Scientist: The target is photoactivated adenylate cyclase subunit beta from Cytophagales, possibly just one domain of it.

Target sequence: MDYCITYFSSAAESTTEHDIVDIVEFSRIKNARLNITGVLLYINGSIVQVLEGPQAALEDLYKSIQADVRHTNVRAVISQPISQRLFSHWYMGYETLSVQQYEEVQNIIPVEPQAQPFSDDEQPVIVRMLKDFFDLNSRKATH

Starting minibinder sequence: DRYRLFVRALFNYVYELKRIIRLHREIRRRGRRGSRRLRREFRRAIARANAYQRKLIEFIRQQ

Co-folded model of the target and the binder:
């Protein structure tokens, strides 16, 4: 029976992008042995990882992830049985968007207006990380 | 099916942002010689990115 865990975390200040790439490469080897598939998104210190596989294997892996000092503030936002995998062909896909690339696209397209900005009581860990990924407030920082 | 909706929206958004960058660079490289098809693909990529962003914002507010 397949299960999924999706979590957000913040890379530790000492963790470099090269460290993240090393984690991805090592994960591919381990995941192949454990019948785990998934993908990691990394942008400007923010991590989102999607994991799919046998529940017992994922729970053991997630304990190791929570103990890893290369990141902090680990929070699972989705943890449930699944009927079908989304990333069945990847032991660990890697997606990244550099700060420069994100700033470039912000200069190309206008930000779609939000009806209301996030309040302090709407700022769980997942919301803060999505703001970091998309940098919604800094898109108008021009001189 | 929160899993499928959230994950698809997130990674499709990132994909479209990268595609917007590639198309914009190609349009600028060609200058006035840019094809009508290329400019249409660029506008469609922007529209898709905005649609995925709206979905992500809704997921955030439903948390």
């Amino acid at each position: 029976m397949d299960y999924c865990i999706t979590y957000f975390s913040s890379a530790a200040e000492s963790t470099t992008e090269h460290d993240i790439v090393d984690i991805v490469e090592f994960s591919r080897i381990k995941n192949a042995r454990l019948n785990i598939t998934g993908v990691l998104l990394y942008i400007n210190g923010s991590i989102v990882q999607v994991l799919e596989g046998p529940q017992a294997a994922l729970e053991d892996l997630y304990k190791s992830i929570q103990a890893d000092v290369r990141h902090t503030n680990v929070r699972a936002v989705i943890s449930q049985p699944i009927s079908q995998r989304l990333f069945s062909h990847w032991y660990m896909g890697y997606e990244t968007l550099s700060v420069q690339q994100y700033e470039e696209v912000q200069n190309i397209i206008p930000v779609e207006p939000q009806a209301q900005p996030f309040s302090d009581d709407e700022q769980p860990v997942i919301v803060r990380m999505l703001k970091d990924f998309f940098d919604l407030n800094s898109r108008k920082a021009t001189h | 099916d929160r899993y499928r909706l959230f994950v698809r929206a997130l990674f499709n958004y990132v994909y479209e942002l990268k595609r917007i960058i590639r198309l914009h660079r190609e349009i600028r490289r060609r200058g006035r010689r840019g094809s009508r098809r290329l400019r249409r693909e660029f506008r469609r990529a922007i529209a898709r990115a905005n649609a995925y962003q709206r979905k992500l914002i809704e997921f955030i507010r439903q948390q």

Colleague: Every structure and binding outcome here is a prediction, with no experiment behind it.

Scientist: Is I to W at position 20 bad news for binding?

Colleague: No, the predicted news is neutral, so the starting design remains the template, our running best. In the binder's first helix, I20 rests against the target's V105, I108 and I109. Tryptophan keeps V105 and I108 but loses I109, and the pose shifts. The extra bulk brings no apparent benefit.

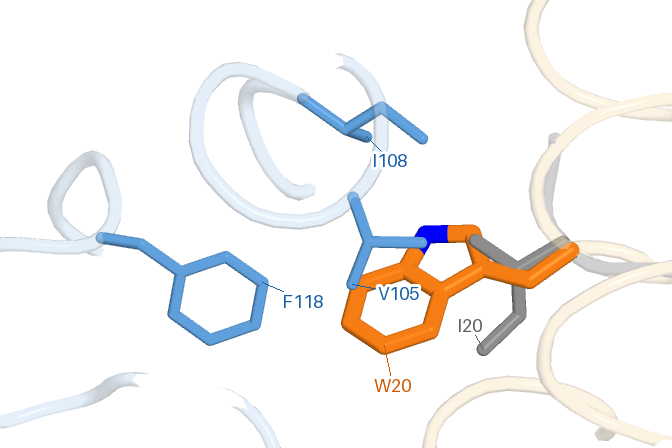
I to W at position 20, with the old binder laid onto the new pose, showing the old side chain in gray, the new in orange, and target residues V105, I108 and F118 in blue. In every panel, a dashed line is a polar contact in that particular model; the description keeps to bonds found in a majority of the models.

Scientist: Where does L to M at position 10 land relative to the template?

Colleague: On par in the predictions, so leucine stays. This first-helix residue meets the target's L41, V48 and F134, while methionine keeps only V48. A new hydrogen bond from binder D1 to target Q80 may offset the lost packing.

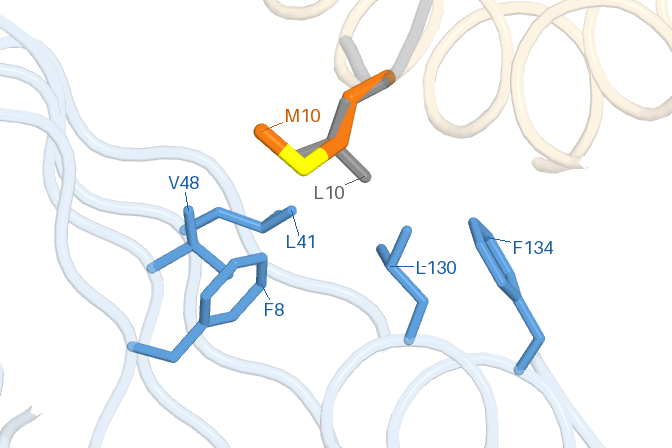
L to M at position 10, with target residues F8, L41, V48, L130 and F134.

Scientist: Could Q to R at position 53 give the binder a tighter hold?

Colleague: Yes, a tighter predicted hold, and this variant becomes the template. From the second helix, glutamine only grazes the target's L136, whereas arginine settles against it. Arginine's long hydrocarbon stem plausibly supplies that packing.

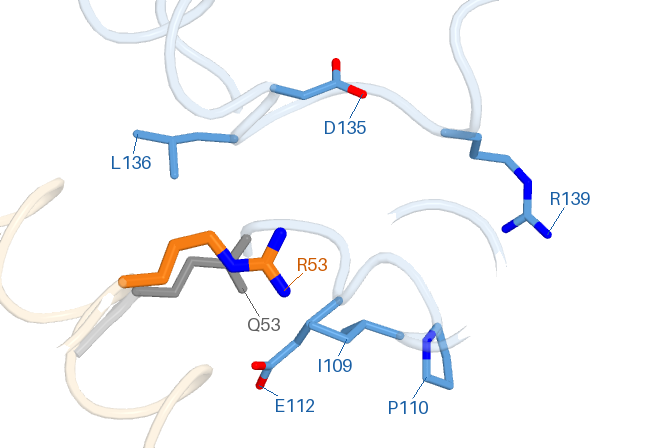
Q to R at position 53, with target residues including E112, D135 and L136.

Scientist: Does I to V at position 20 spell trouble?

Colleague: No, predicted binding holds steady, and the template is unchanged. The shorter valine loses the target's V105 but keeps I108 and I109. With tryptophan also tolerated, this position seems to accept hydrophobic side chains of quite different sizes.

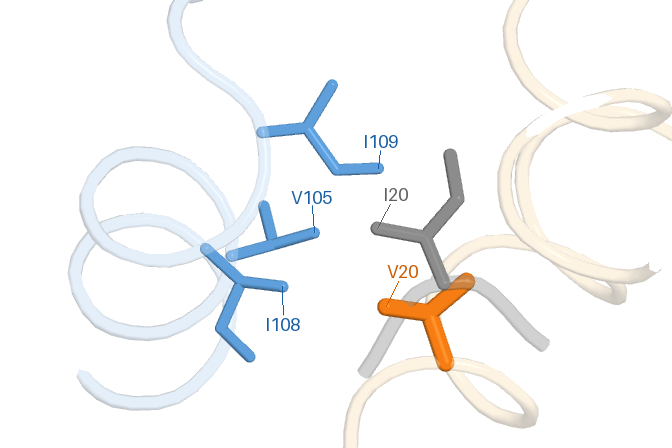
I to V at position 20, with target residues V105, I108 and I109.

Scientist: How does L to I at position 10 compare with the template?

Colleague: It is predicted to be level, so it isn't kept. Leucine here touches the target's L41 and F134, and isoleucine only F134, while binder R61 gains a hydrogen bond to target Q114. As with methionine, the exact hydrophobic shape appears to matter little.

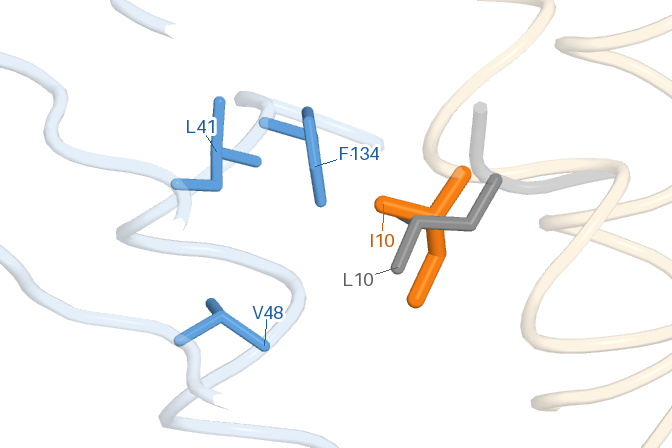
L to I at position 10, with target residues L41, V48 and F134.

Scientist: Could L to F at position 17 tighten the grip?

Colleague: No, the modelled grip is looser, and leucine stays. The ring keeps this first-helix position's contacts with target L97 and V105 and adds Y102. However, binder F11 loses target E95, and binder R61 loses its hydrogen bond to the backbone of target Q116. Fitting the ring may cost more elsewhere than it gains locally.

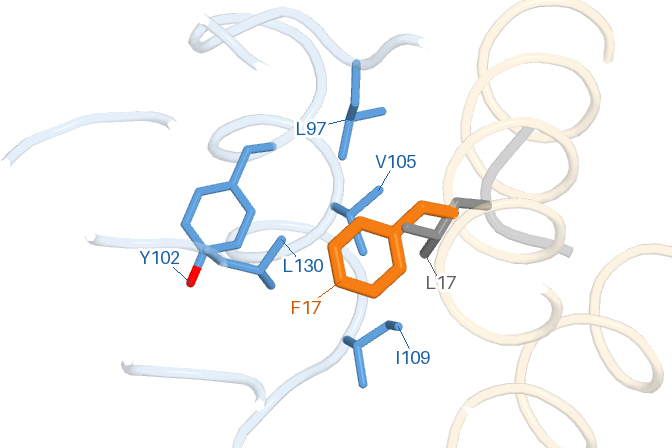
L to F at position 17, with target residues including L97, Y102 and V105.

Scientist: Is R to V at position 53 bad news?

Colleague: No, it is computed to be neutral, and the template keeps arginine. Valine gives up the target's L136 and just brushes M129. The pose shifts, with binder F59 reaching target I78 and binder R61 losing its bond to the target's Q116 backbone. Positive charge at 53 seems dispensable, perhaps because the binder can resettle.

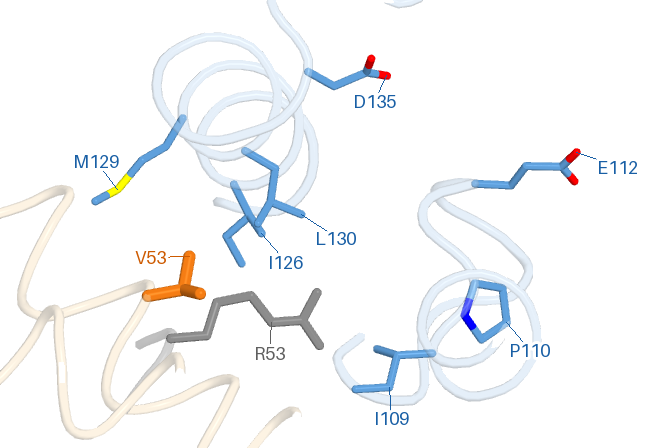
R to V at position 53, with target residues including I126, M129, L130 and D135.

Scientist: Where does Y to L at position 3 land?

Colleague: Far above the template in the predictions, and it becomes the new one. Near the start of the first helix, tyrosine lies against the target's C4, V50, I78, I82 and L86 and hydrogen bonds to E52. Leucine keeps I78 and turns to T6, V77 and I126. Binder R4 takes over target C4 and V50, and binder L5 reaches target L86. Removing the ring probably lets this end of the helix sit better against the target's strands, outweighing the lost hydrogen bond.

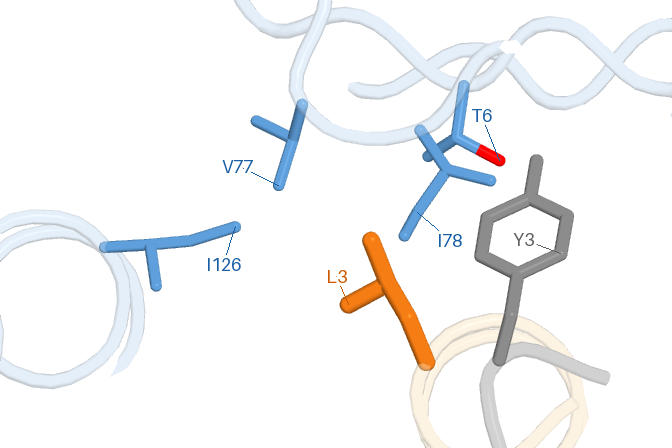
Y to L at position 3, with the old binder laid onto the new pose, and target residues T6, V77, I78 and I126.

Scientist: Could D to S at position 1, E to Q at 41 and N to R at 50 together give a tighter hold?

Colleague: Yes, the predicted hold is tighter, and all three enter the template. Position 1, at the binder's tip, only skims target Q80 before and I78 and Q80 afterward. Position 41, in the second helix, has no lasting target contact either way. Farther along that helix, N50 already touches target E112, and arginine adds a salt bridge to it. That charge pairing is a plausible explanation, but no variant isolates it.

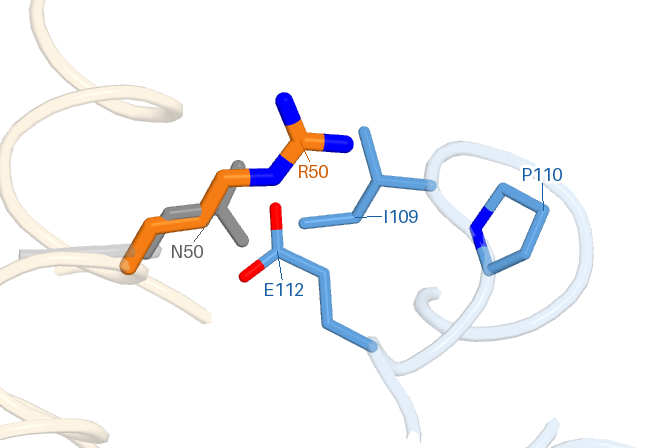
N to R at position 50, with target residues I109, P110 and E112.

Scientist: Is L to N at position 5 bad for binding?

Colleague: Yes, predicted binding suffers, so leucine stays. It leans from the first helix onto the target's L86, which the shorter, polar asparagine hardly reaches. Binder R8 picks up that contact, but binder R61 loses its hydrogen bond to target Q114. A hydrophobic partner seems to suit L86 better.

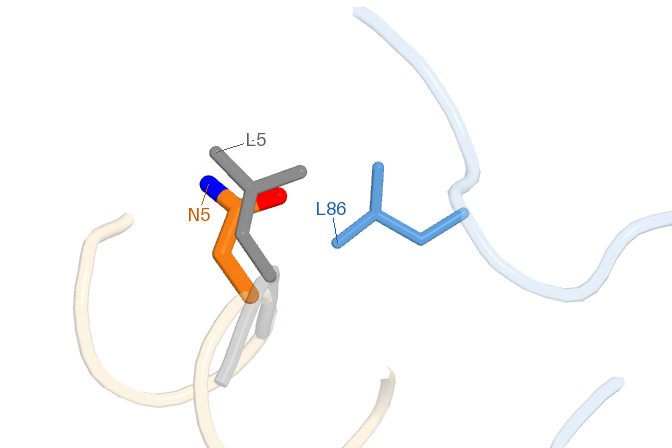
L to N at position 5, with target residue L86.

Scientist: Where does V to F at position 7 stand?

Colleague: Level with the template in the predictions, so it isn't adopted. Valine in the first helix meets the target's V48 and V50, while phenylalanine meets T6, V48 and V77. Binder L3 loses target T6 and binder R4 loses target V50, though other contacts form. The ring seems mostly to redistribute the packing.

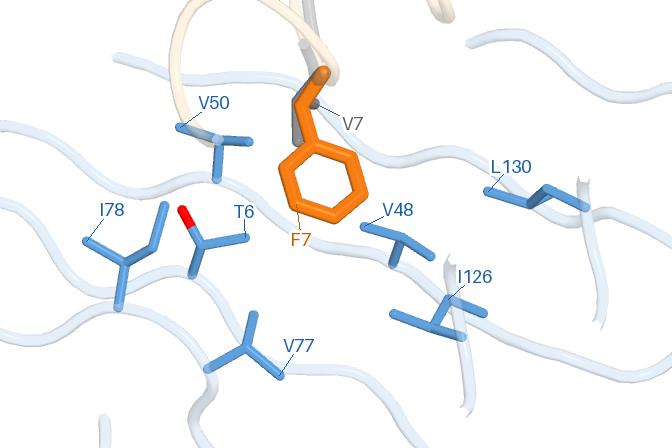
V to F at position 7, with target residues including T6, V48, V50 and V77.

Scientist: Could R to E at position 53 strengthen the hold?

Colleague: No, the computed hold weakens, and arginine stays. In this template it rests on target L136 and hydrogen bonds to the backbone of F134 and D135. Glutamate cannot donate those bonds and only grazes target V111. Since valine was tolerated in an earlier template, losing arginine may be only part of the cost; negative charge near the target's acidic E112 and D135 may add to it.

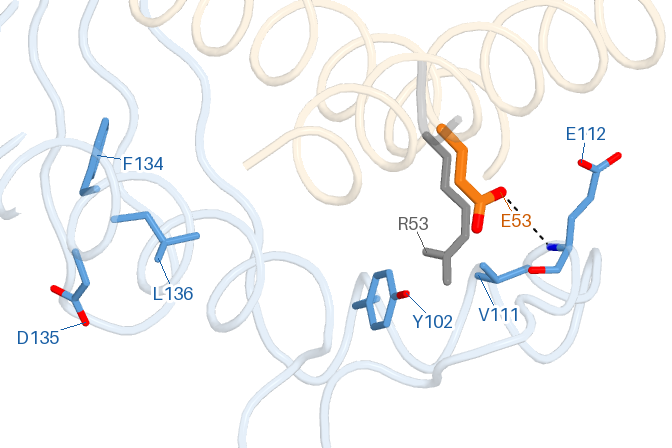
R to E at position 53, with target residues including V111, E112, F134, D135 and L136.

Scientist: Does I to V at position 21 hurt?

Colleague: Yes, predicted binding suffers badly, and the edit is dropped. From the first helix, I21 lies along the target's helical Q101, E104 and V105. Valine keeps E104 and picks up I108, but loses the others. Binder K18 also loses target L97, and binder I20 loses target V105 and I108. Isoleucine's extra carbon may help seat this whole stretch, although the same edit next door was neutral.

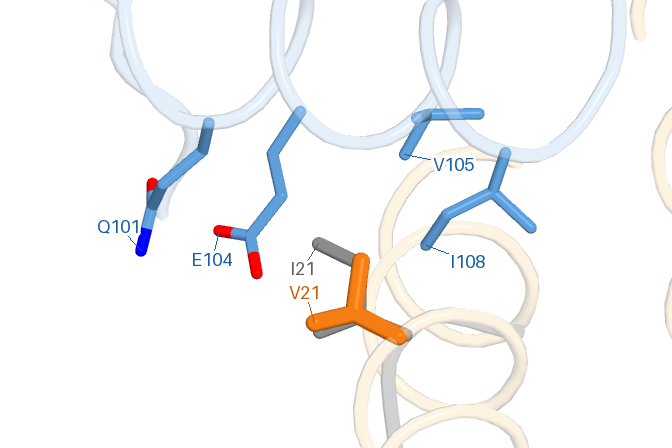
I to V at position 21, with target residues Q101, E104, V105 and I108.

Scientist: Where does V to E at position 14 land?

Colleague: Far below the template in the predictions, so valine stays. Both side chains reach from the first helix to the target's E95 and L97, but glutamate brings its negative charge close to E95. Repulsion is a likely cost, as is burying a charge beside a leucine.

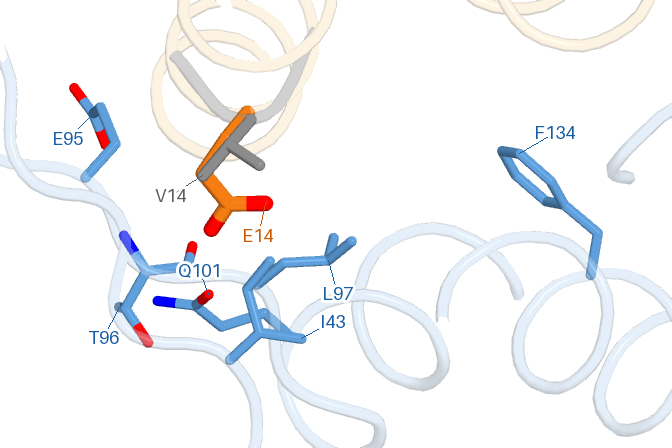
V to E at position 14, with target residues including E95, T96 and L97.

Scientist: Could R to Q at position 8, L to R at 17 and I to M at 57 tighten the hold?

Colleague: No, the predicted hold is far looser, and none is kept. Position 8 retains target F87. Arginine at 17 loses target F134 but hydrogen bonds to Q106 and the Y102 backbone. It also forms a salt bridge with target E112, while binder R50 loses its own. In the second helix, methionine at 57 gives up isoleucine's contacts with target Q114, F118 and L136. The new polar bonds may not repay the lost packing, but the blame can't be assigned to one edit.

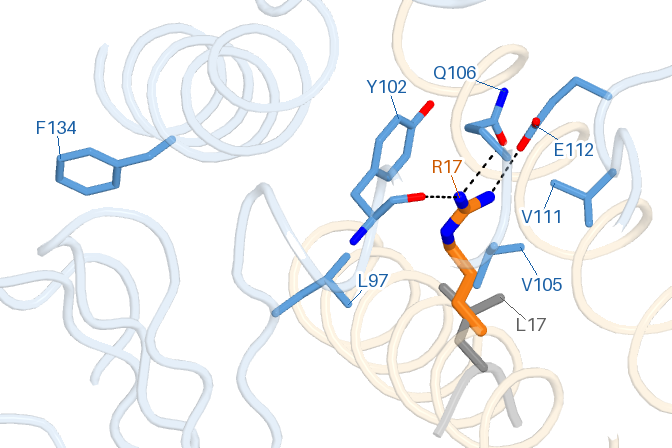
L to R at position 17, with target residues including Y102, V105, Q106, E112 and F134.

Scientist: Are L to F at position 3, F to Y at 6 and L to F at 17 bad news together?

Colleague: Yes, predicted binding falls, and the template stands. Phenylalanine at 3 keeps target T6 and I78, trading V77 for F8 and L136. Tyrosine at 6 leaves target L130 and only brushes M129 and D132. Phenylalanine at 17 swaps target F134 for L97. That edit did worse alone earlier, so it may contribute, but the other two aren't separated.

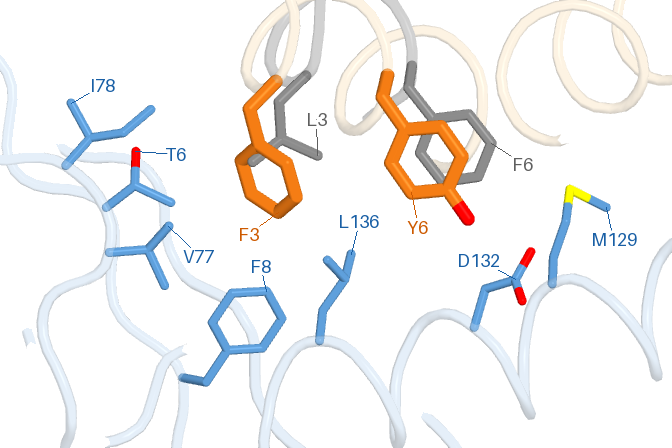
L to F at position 3 and F to Y at 6, with target residues including T6, F8, I78, M129 and D132.

Scientist: How does I to N at position 21 compare?

Colleague: It is predicted to fall below the template and is dropped. Asparagine keeps only target V105, losing Q101 and E104. Again binder K18 loses target L97 and binder I20 loses target I108. Isoleucine's shape seems important, though the contacts don't explain why asparagine costs less than valine.

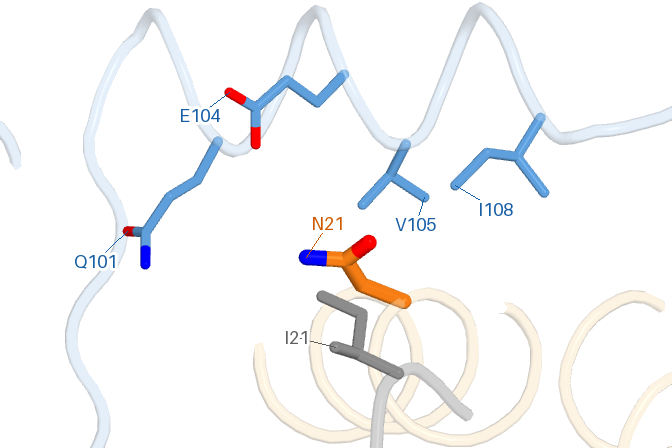
I to N at position 21, with target residues Q101, E104, V105 and I108.

Scientist: Could L to M at position 5, V to K at 14 and I to G at 57 give a firmer grip?

Colleague: No, the modelled grip is far weaker, so none carries forward. Methionine at 5 hardly reaches target L86, glycine at 57 loses target Q114, F118 and L136, and the pose shifts. Lysine at 14 still touches target E95 and L97, but forms no salt bridge. Lost packing, a buried charge and glycine's tendency to loosen helices could all contribute.

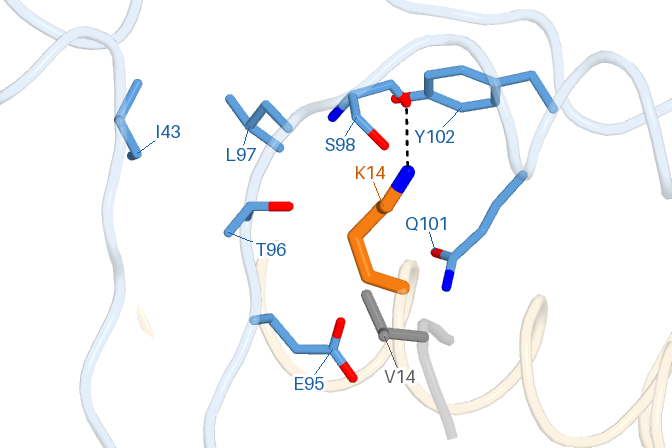
V to K at position 14, with target residues including E95, T96 and L97.

Scientist: Do L to W at position 10, I to H at 21 and R to V at 53 spell trouble?

Colleague: Yes, predicted binding declines, and the template stays. Tryptophan keeps target L41, I43 and L130, trading F134 for V48 and I126. Histidine retains only target V105, and valine leaves target F134, D135 and L136 for F118. The pose shifts, and binder R25 loses its salt bridge with target E104. The other results at 21 make histidine a suspect, without isolating it.

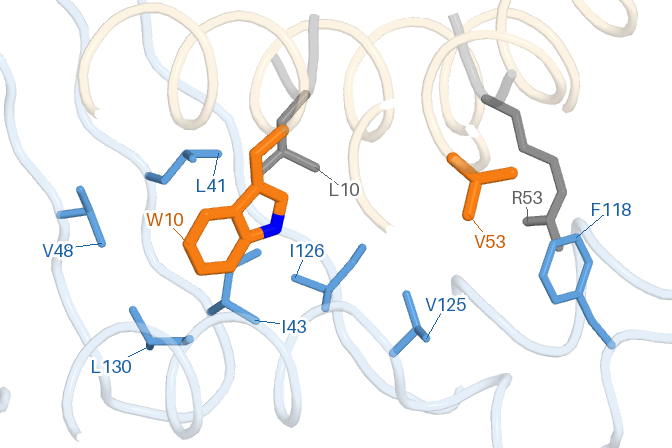
L to W at position 10 and R to V at 53, with target residues including L41, I43, V48, F118 and L130.

Scientist: Which design comes out best overall?

Colleague: The template carrying S1, L3, Q41, R50 and R53. It is predicted to bind far better than the start, with a confidently modelled interface.

Its sequence is: SRLRLFVRALFNYVYELKRIIRLHREIRRRGRRGSRRLRRQFRRAIARARAYRRKLIEFIRQQ

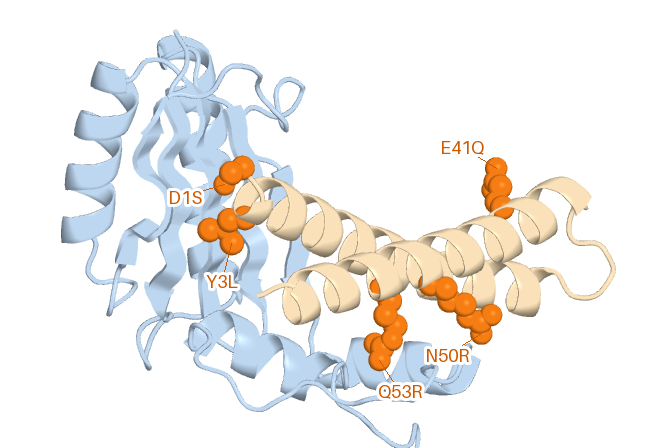
The whole final complex, with the target in pale blue, the binder in pale orange and side chains that differ from the start as orange spheres.

Scientist: So what does this target want from a binder?

Colleague: The predictions favor a largely hydrophobic first helix. That means leucine over tyrosine at 3 against target T6, V77 and I78, leucine at 5 against L86, valine at 14 beside E95 and L97, leucine at 17 against Y102 and V105, and isoleucine at 21 along Q101, E104 and V105. Positions 7, 10 and 20 accept other hydrophobic shapes. Binder F11, never edited, covers the target's strands around L41 and Y94.

In the second helix, the favored design has arginine at 53 by target F134 to L136, though valine was tolerated earlier, and isoleucine at 57 against F118, changed only alongside other edits. Binder R4, K18, R25 and R50 pair with the target's E52, E95, E104 and E112, although no variant isolates those salt bridges. The predictions argue against glutamate at 14 or 53, asparagine at 5, phenylalanine at 17, and smaller or polar side chains at 21.